The target is VgrG, the type VI secretion system tip protein from Pseudomonas.

Target sequence: MNSIPHLNDLLFSHNCVISMNIEMQDFKYDLSLTMSSSNNPETAAVTVKFHDVSALHLKGFGGGLTQFMDLSVSRIDDGLDRVRYELRDVEEEKISFYFFSFSTTVQKV

Starting minibinder sequence: GIELSDDPNVKEYLIDGERIATAWPKDDSEDNAVAFLVKEEGGRGTLTFTQEIQSKARAYIEANR

All structures and outcomes here come from computed predictions, not from measurements.

Predicted binding by the G1F variant resembles that of the starting design, which remains the baseline. The binder's Gly1 only grazes target Tyr29, whereas phenylalanine lies against target Lys59, and the next few binder residues gain contacts along target Leu56 to Leu58. These additions bring no clear benefit.

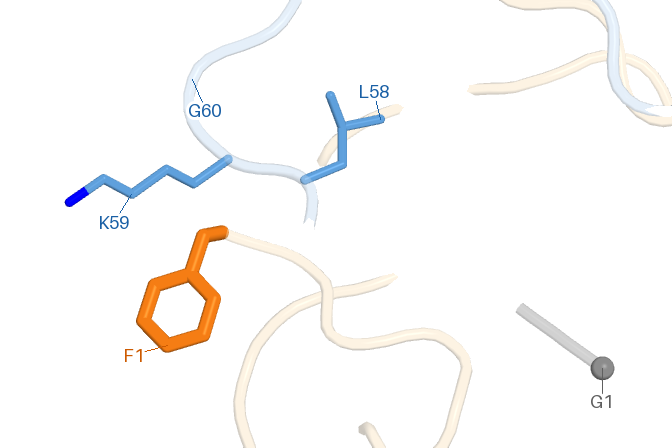
G1F near target Leu58, Lys59 and Gly60, with the old binder laid onto the new pose, the old side chain gray, the new one orange and target residues blue. Dashes in these pictures mark polar contacts in a single prediction; the text follows the consensus of the predictions, so the two can differ.

The F49Y variant is expected to bind far more strongly than the baseline, and takes its place. In the binder's fourth strand, Phe49 pairs its backbone with target Met20 and packs against Met20, Ile22, Leu58 and Phe61. Tyrosine keeps the pairing, shifts its packing to target Val17, Gly64 and Leu65, and hydrogen-bonds to the Leu65 backbone. The added hydroxyl probably helps anchor the ring against this glycine-rich loop.

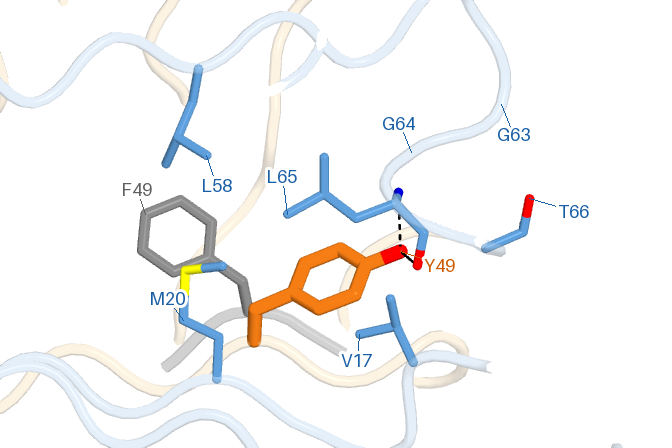
F49Y with target Val17, Met20, Leu58 and Gly63 to Thr66.

The predicted effect of G45T is that binding gets neither stronger nor weaker, so the baseline keeps glycine. This fourth-strand position makes a backbone hydrogen bond with target Met24 either way. Threonine adds packing against that methionine, apparently too little to matter in this setting.

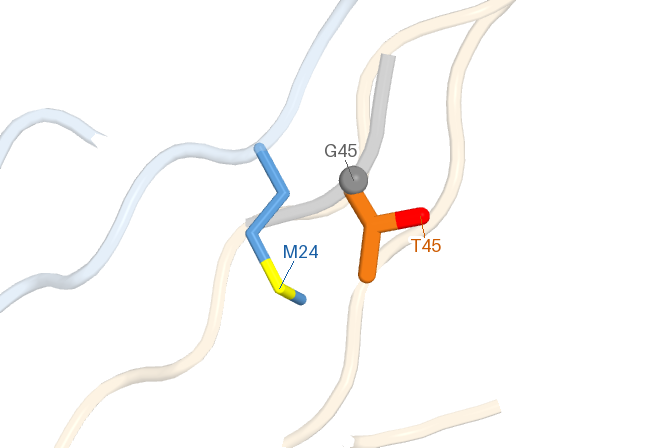
G45T beside target Met24.

Modelled binding by the N32V variant trails far behind that of the baseline. The binder's loop residue Asn32 rests on target Lys59 and Phe61 and hydrogen-bonds to the backbones of Gly60 and Gly62. With valine, no reliable complex is predicted. A glycine-rich loop offers accessible backbone groups, which an amide can engage and a hydrocarbon side chain cannot.

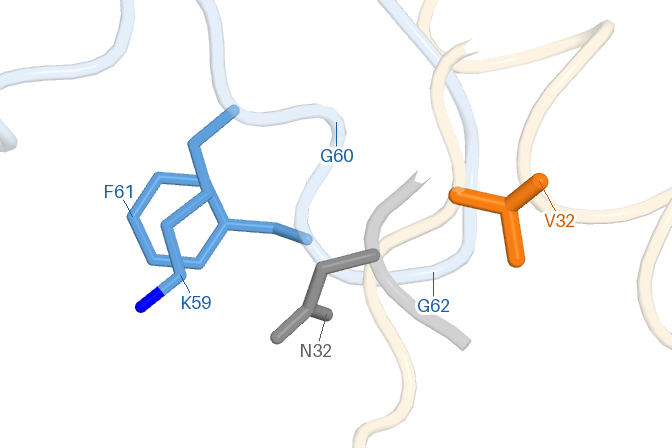
N32V laid onto the earlier pose, with target Lys59 to Gly62.

The Q51H variant is expected to show much weaker binding than the baseline. Gln51, in the binder's helix, hydrogen-bonds to the backbone of target Leu65, while the histidine variant cannot be placed with confidence. Histidine also forms hydrogen bonds, but its rigid ring may be unable to match the reach and angle of glutamine.

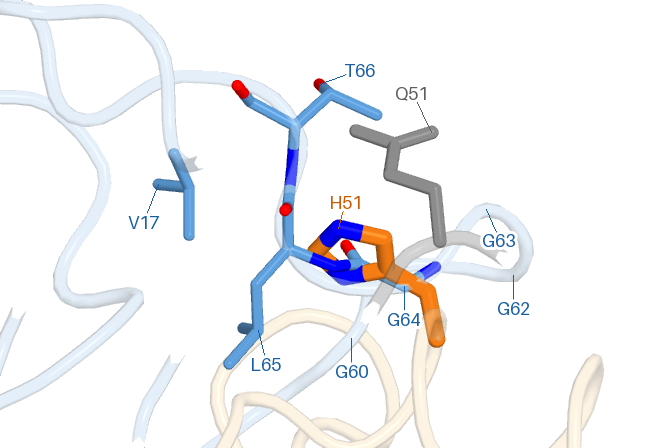
Q51H laid onto the earlier pose, with target Val17, Gly60 and Gly62 to Thr66.

The computed effect of L47Y is that binding gets far weaker. The binder's Leu47, in the fourth strand, pairs with the backbone of target Ile22 and sits against Ile22 and Met24. Tyrosine leaves the binding mode uncertain, perhaps because a long ring with a polar tip fits this hydrophobic spot poorly.

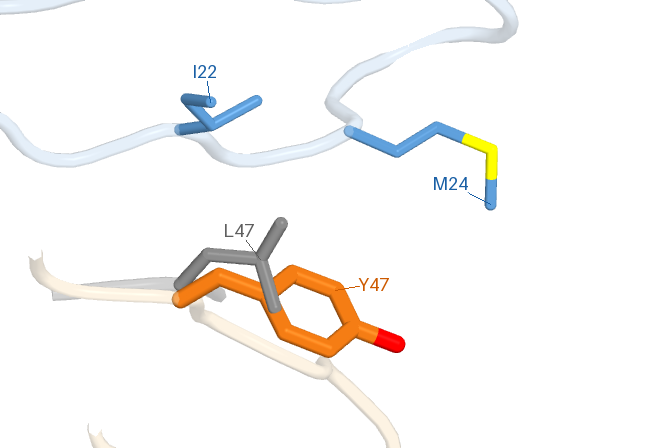
L47Y with target Ile22 and Met24.

Predicted binding by the T46I variant falls far below that of the baseline. Thr46, also in the binder's fourth strand, only brushes target Ile22, Glu23 and Met24, yet isoleucine yields no dependable model of the complex. Such light contacts do not explain so large a loss.

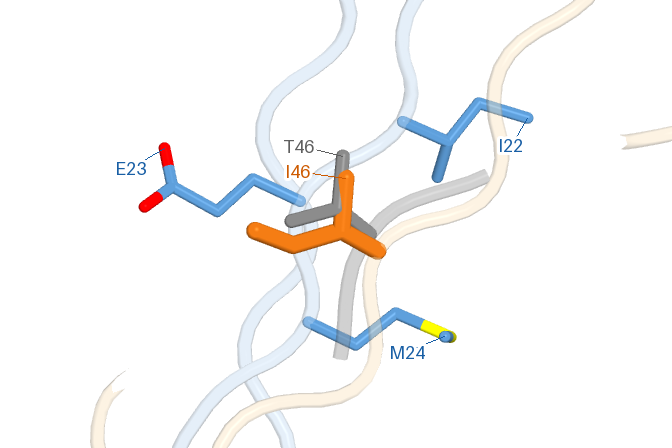
T46I laid onto the earlier pose, with target Ile22, Glu23 and Met24.

The D31L variant is predicted to bind much more weakly than the baseline. The binder's loop residue Asp31 shares a backbone hydrogen bond with target Gly62, whereas leucine makes no lasting contact. Binder Leu4 and Ser5 also lose their packing against target Leu56 and His57. Since the lost bond involves only main-chain atoms, aspartate may serve by holding its own loop in shape.

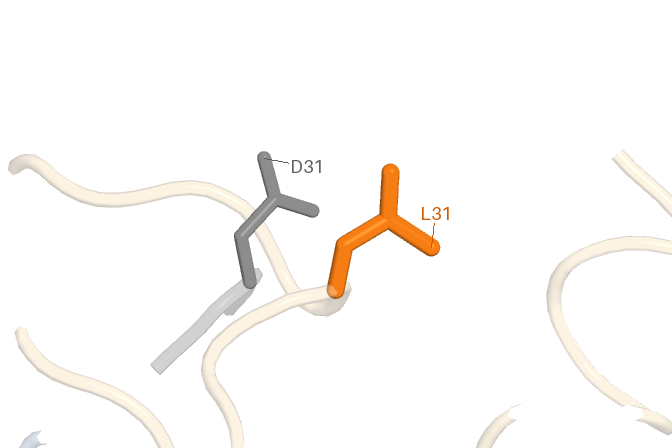
D31L, with no target residue close enough to be drawn.

The expected effect of Q54S is that binding weakens sharply. Gln54 extends from the binder's helix to lie against target Gly64, and with serine the binder finds no convincing position. The shorter side chain probably cannot span the gap to the target loop.

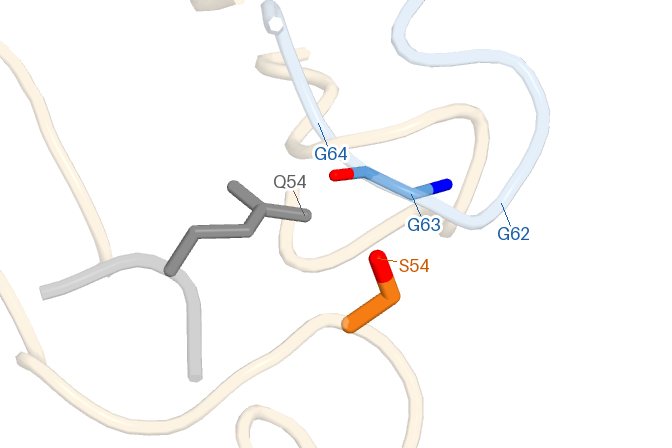
Q54S laid onto the earlier pose, with target Gly62, Gly63 and Gly64.

Computed binding by the Y49I variant lags far behind that of the baseline. The mutation removes the binder ring that meets target Val17, Gly64 and Leu65, along with the hydroxyl that reaches the Leu65 backbone, and no trustworthy complex emerges. With both phenylalanine and isoleucine well behind tyrosine, hydrophobicity alone seems insufficient here.

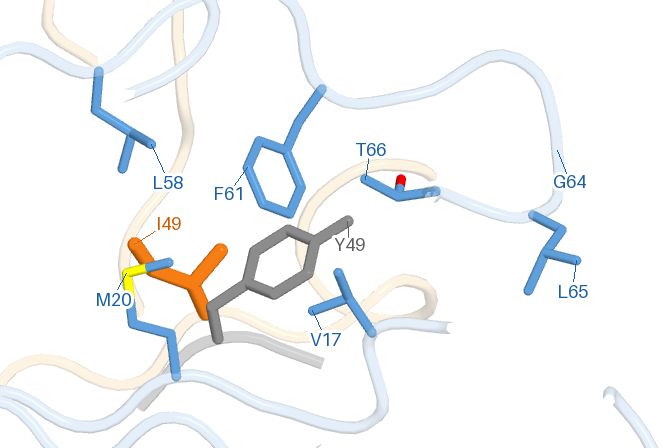
Y49I with target Val17, Met20, Leu58, Phe61 and Gly64 to Thr66.

The P8L variant is expected to show stronger binding than the baseline, and is carried forward alongside F49Y. Pro8, in the binder's first strand, has no consistent target contact, while leucine just reaches target Leu56 and Leu58. Binder Leu4 gains packing against target Ile22 and a backbone hydrogen bond to Tyr29, although binder Tyr49 loses its bond to target Leu65. Replacing rigid proline with a longer hydrophobic residue may let the N-terminal segment settle more closely.

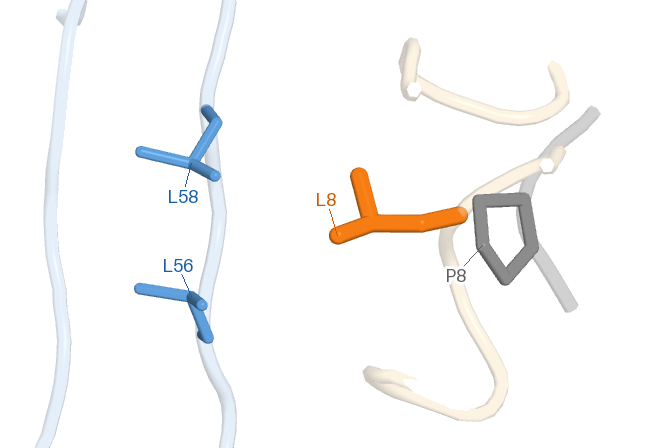
P8L with target Leu56 and Leu58.

The modelled effect of L8V is that binding gets far weaker than in the new baseline. Valine loses the light touch on target Leu56 and Leu58. Binder Leu4 also gives up its bond to target Tyr29, and binder Pro25 its packing against target His57 and Lys59. This suggests that leucine's reach matters, beyond the simple absence of proline.

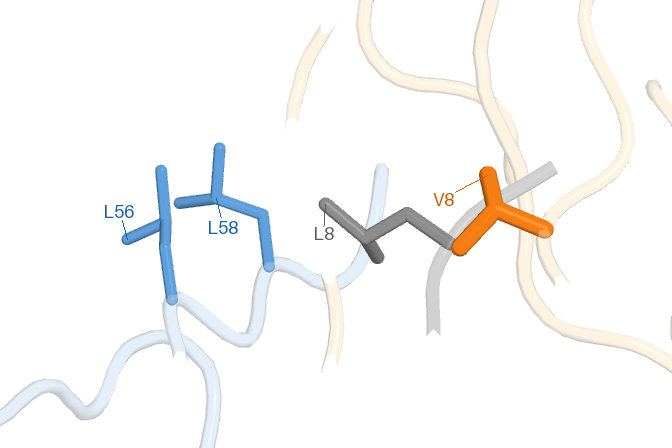
L8V with target Leu56 and Leu58.

Predicted binding by the P25L variant trails that of the baseline by a wide margin. Pro25, in the binder's second strand, nestles against target His57, Leu58 and Lys59, but the leucine variant has no well-defined placement. Proline's compact ring and constrained backbone may both be needed for this close approach.

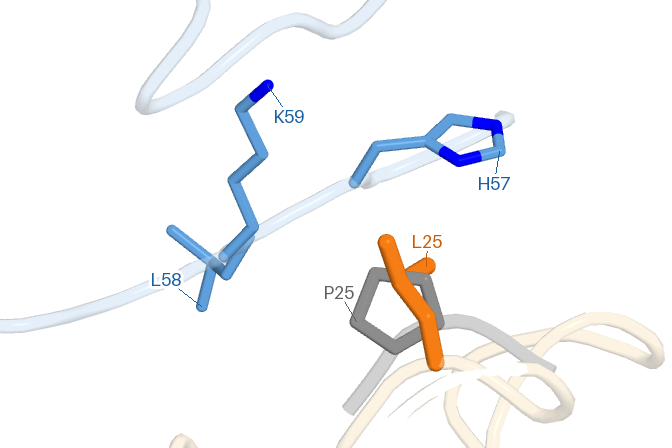
P25L with target His57, Leu58 and Lys59.

The N32Y variant is expected to bind far more weakly than the baseline. Binder Asn32 now holds target Gly60 through a backbone hydrogen bond, and tyrosine, like valine, gives no reliable complex. Asparagine readily adopts unusual turn conformations, so both losses could reflect a distorted binder loop as well as the missing amide.

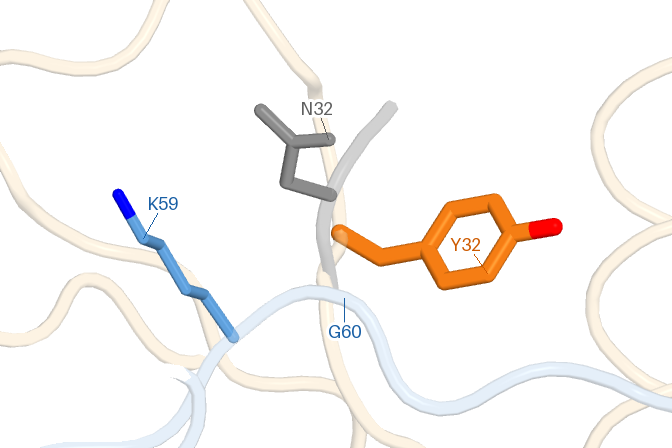
N32Y laid onto the earlier pose, with target Lys59 and Gly60.

The predicted effect of G45T, now made with Leu8 present in the binder, is that binding gets stronger, and the mutation joins the baseline. The backbone bond to target Met24 persists. Binder Ser5 gains packing against target Leu56, while binder Ile2 and Leu47 lose theirs against target Met24. These shifts do not clearly explain the gain. Threonine may steady the strand, but its earlier neutral result suggests that any benefit depends on the surrounding sequence.

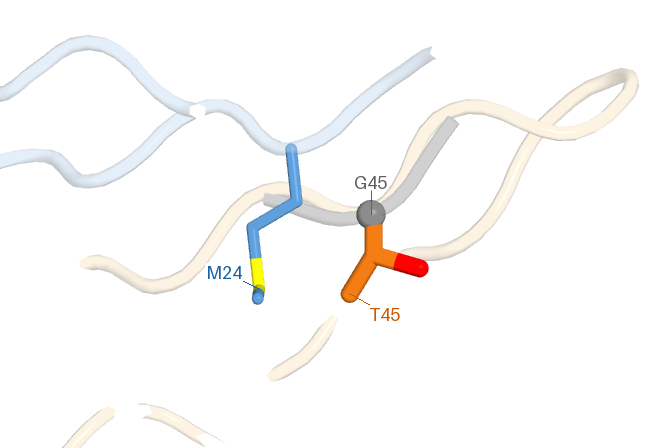
G45T beside target Met24.

Modelled binding by the L4Y variant falls short of the baseline. The binder's loop residue Leu4 lies against target Ile22 and Met24, with its backbone bonded to Tyr29. Tyrosine instead meets target Tyr29, Ser54 and Ala55, and binder Ser5 and Leu8 lose their hold on target Leu56. The larger ring seems to draw this segment out of position.

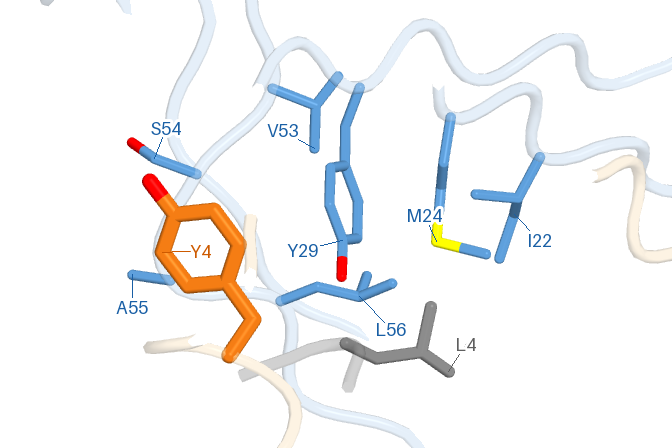
L4Y with target Ile22, Met24, Tyr29 and Val53 to Leu56.

The T45M variant is expected to bind on par with the baseline, which retains threonine. Methionine preserves the backbone bond to target Met24 and adds no contact, while binder Leu47 loses its packing against target Ile22. The position appears to work mainly through its backbone, which either residue can support.

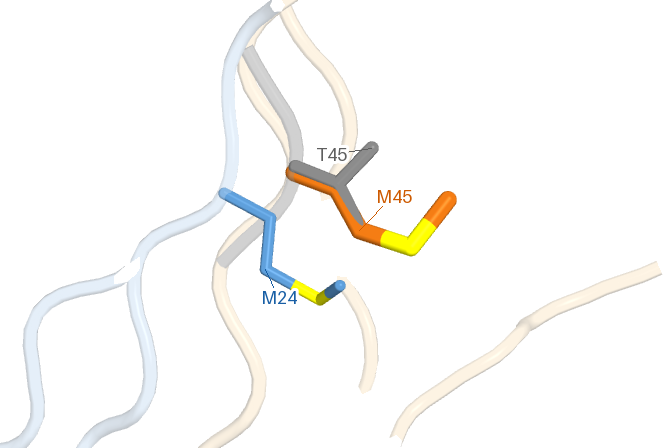
T45M beside target Met24.

The computed effect of F36Y is that binding gets much weaker. In the binder's third strand, either ring packs against target Met20, Ile22 and Leu58, but with tyrosine, binder Ser5 and Leu8 no longer pack against target Leu56. Burying a hydroxyl in this hydrophobic patch is probably costly because, unlike at binder position 49, it finds no hydrogen-bond partner on the target.

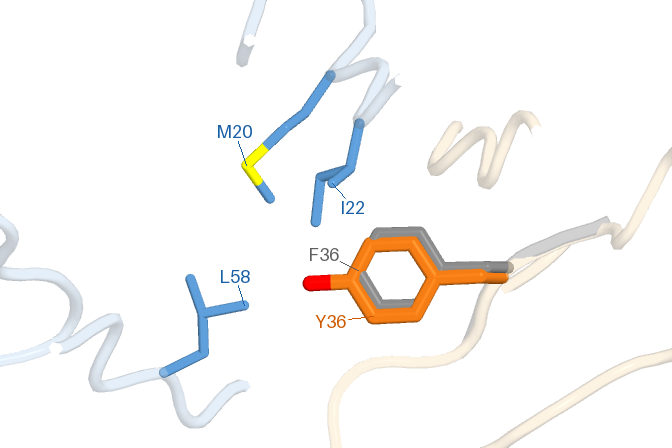
F36Y with target Met20, Ile22 and Leu58.

Predicted binding by the T46K variant is about level with that of the baseline, so the mutation is not kept. Binder Thr46 skims target Asn21, Ile22 and Glu23, whereas lysine lies against Glu23. The extra positive charge may add little because binder Arg44 already pairs with that glutamate. Set beside the isoleucine result, this hints that the position prefers polar residues.

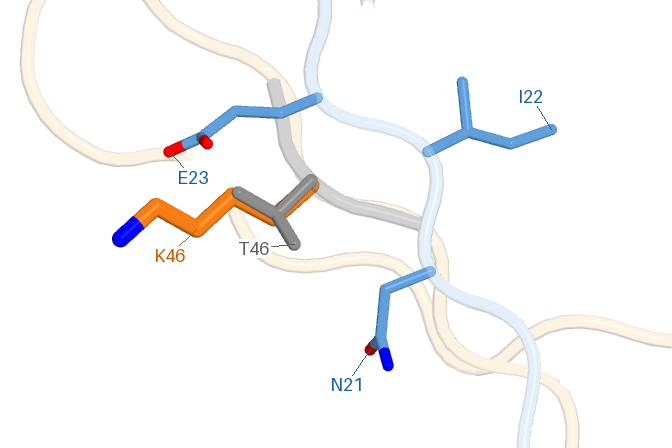
T46K with target Asn21, Ile22 and Glu23.

The best design overall carries P8L, G45T and F49Y. It is predicted to bind far better than the start, and its interface is modelled with confidence.

Final sequence: GIELSDDLNVKEYLIDGERIATAWPKDDSEDNAVAFLVKEEGGRTTLTYTQEIQSKARAYIEANR

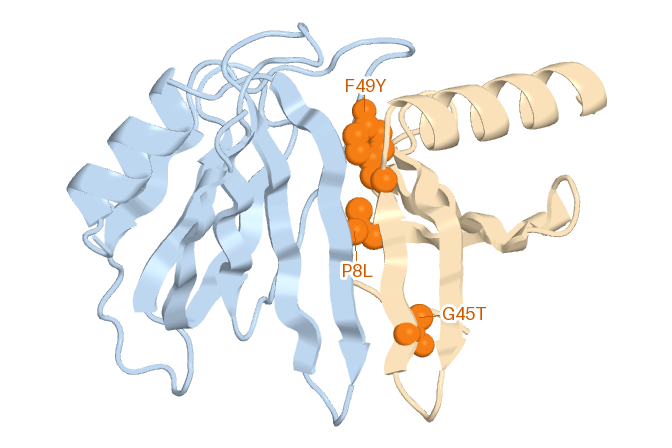
The whole final complex, with the target pale blue, the binder pale orange and the side chains that differ from the start as orange spheres.

The predictions favor a binder that pairs a strand with the target, using the backbones of positions 45, 47 and 49 to meet target Met24, Ile22 and Met20. Binder position 49 is best as tyrosine, which in the final model packs against target Val17, Ser19, Met20 and Phe61 and hydrogen-bonds to Thr66. On the same binder strand, position 47 favors leucine, 45 accepts threonine or methionine, and 46 accepts threonine or lysine. Binder Arg44 and Thr48 supply polar partners for target Glu23 and Asn21, though neither is varied here.

The target's hydrophobic surface, from Met20, Ile22 and Met24 across to Leu56 and Leu58, is best matched by binder Leu4, Leu8, Pro25 and Phe36. Its glycine-rich loop, Gly60 to Gly64, favors polar neighbors, namely binder Asp31, Asn32, Gln51 and Gln54. In the binder, the predictions argue against tyrosine at 4, 36 or 47, valine at 8, leucine at 25, isoleucine at 46 or 49, hydrophobic replacements at 31 or 32, and trading the two helix glutamines for shorter or stiffer side chains.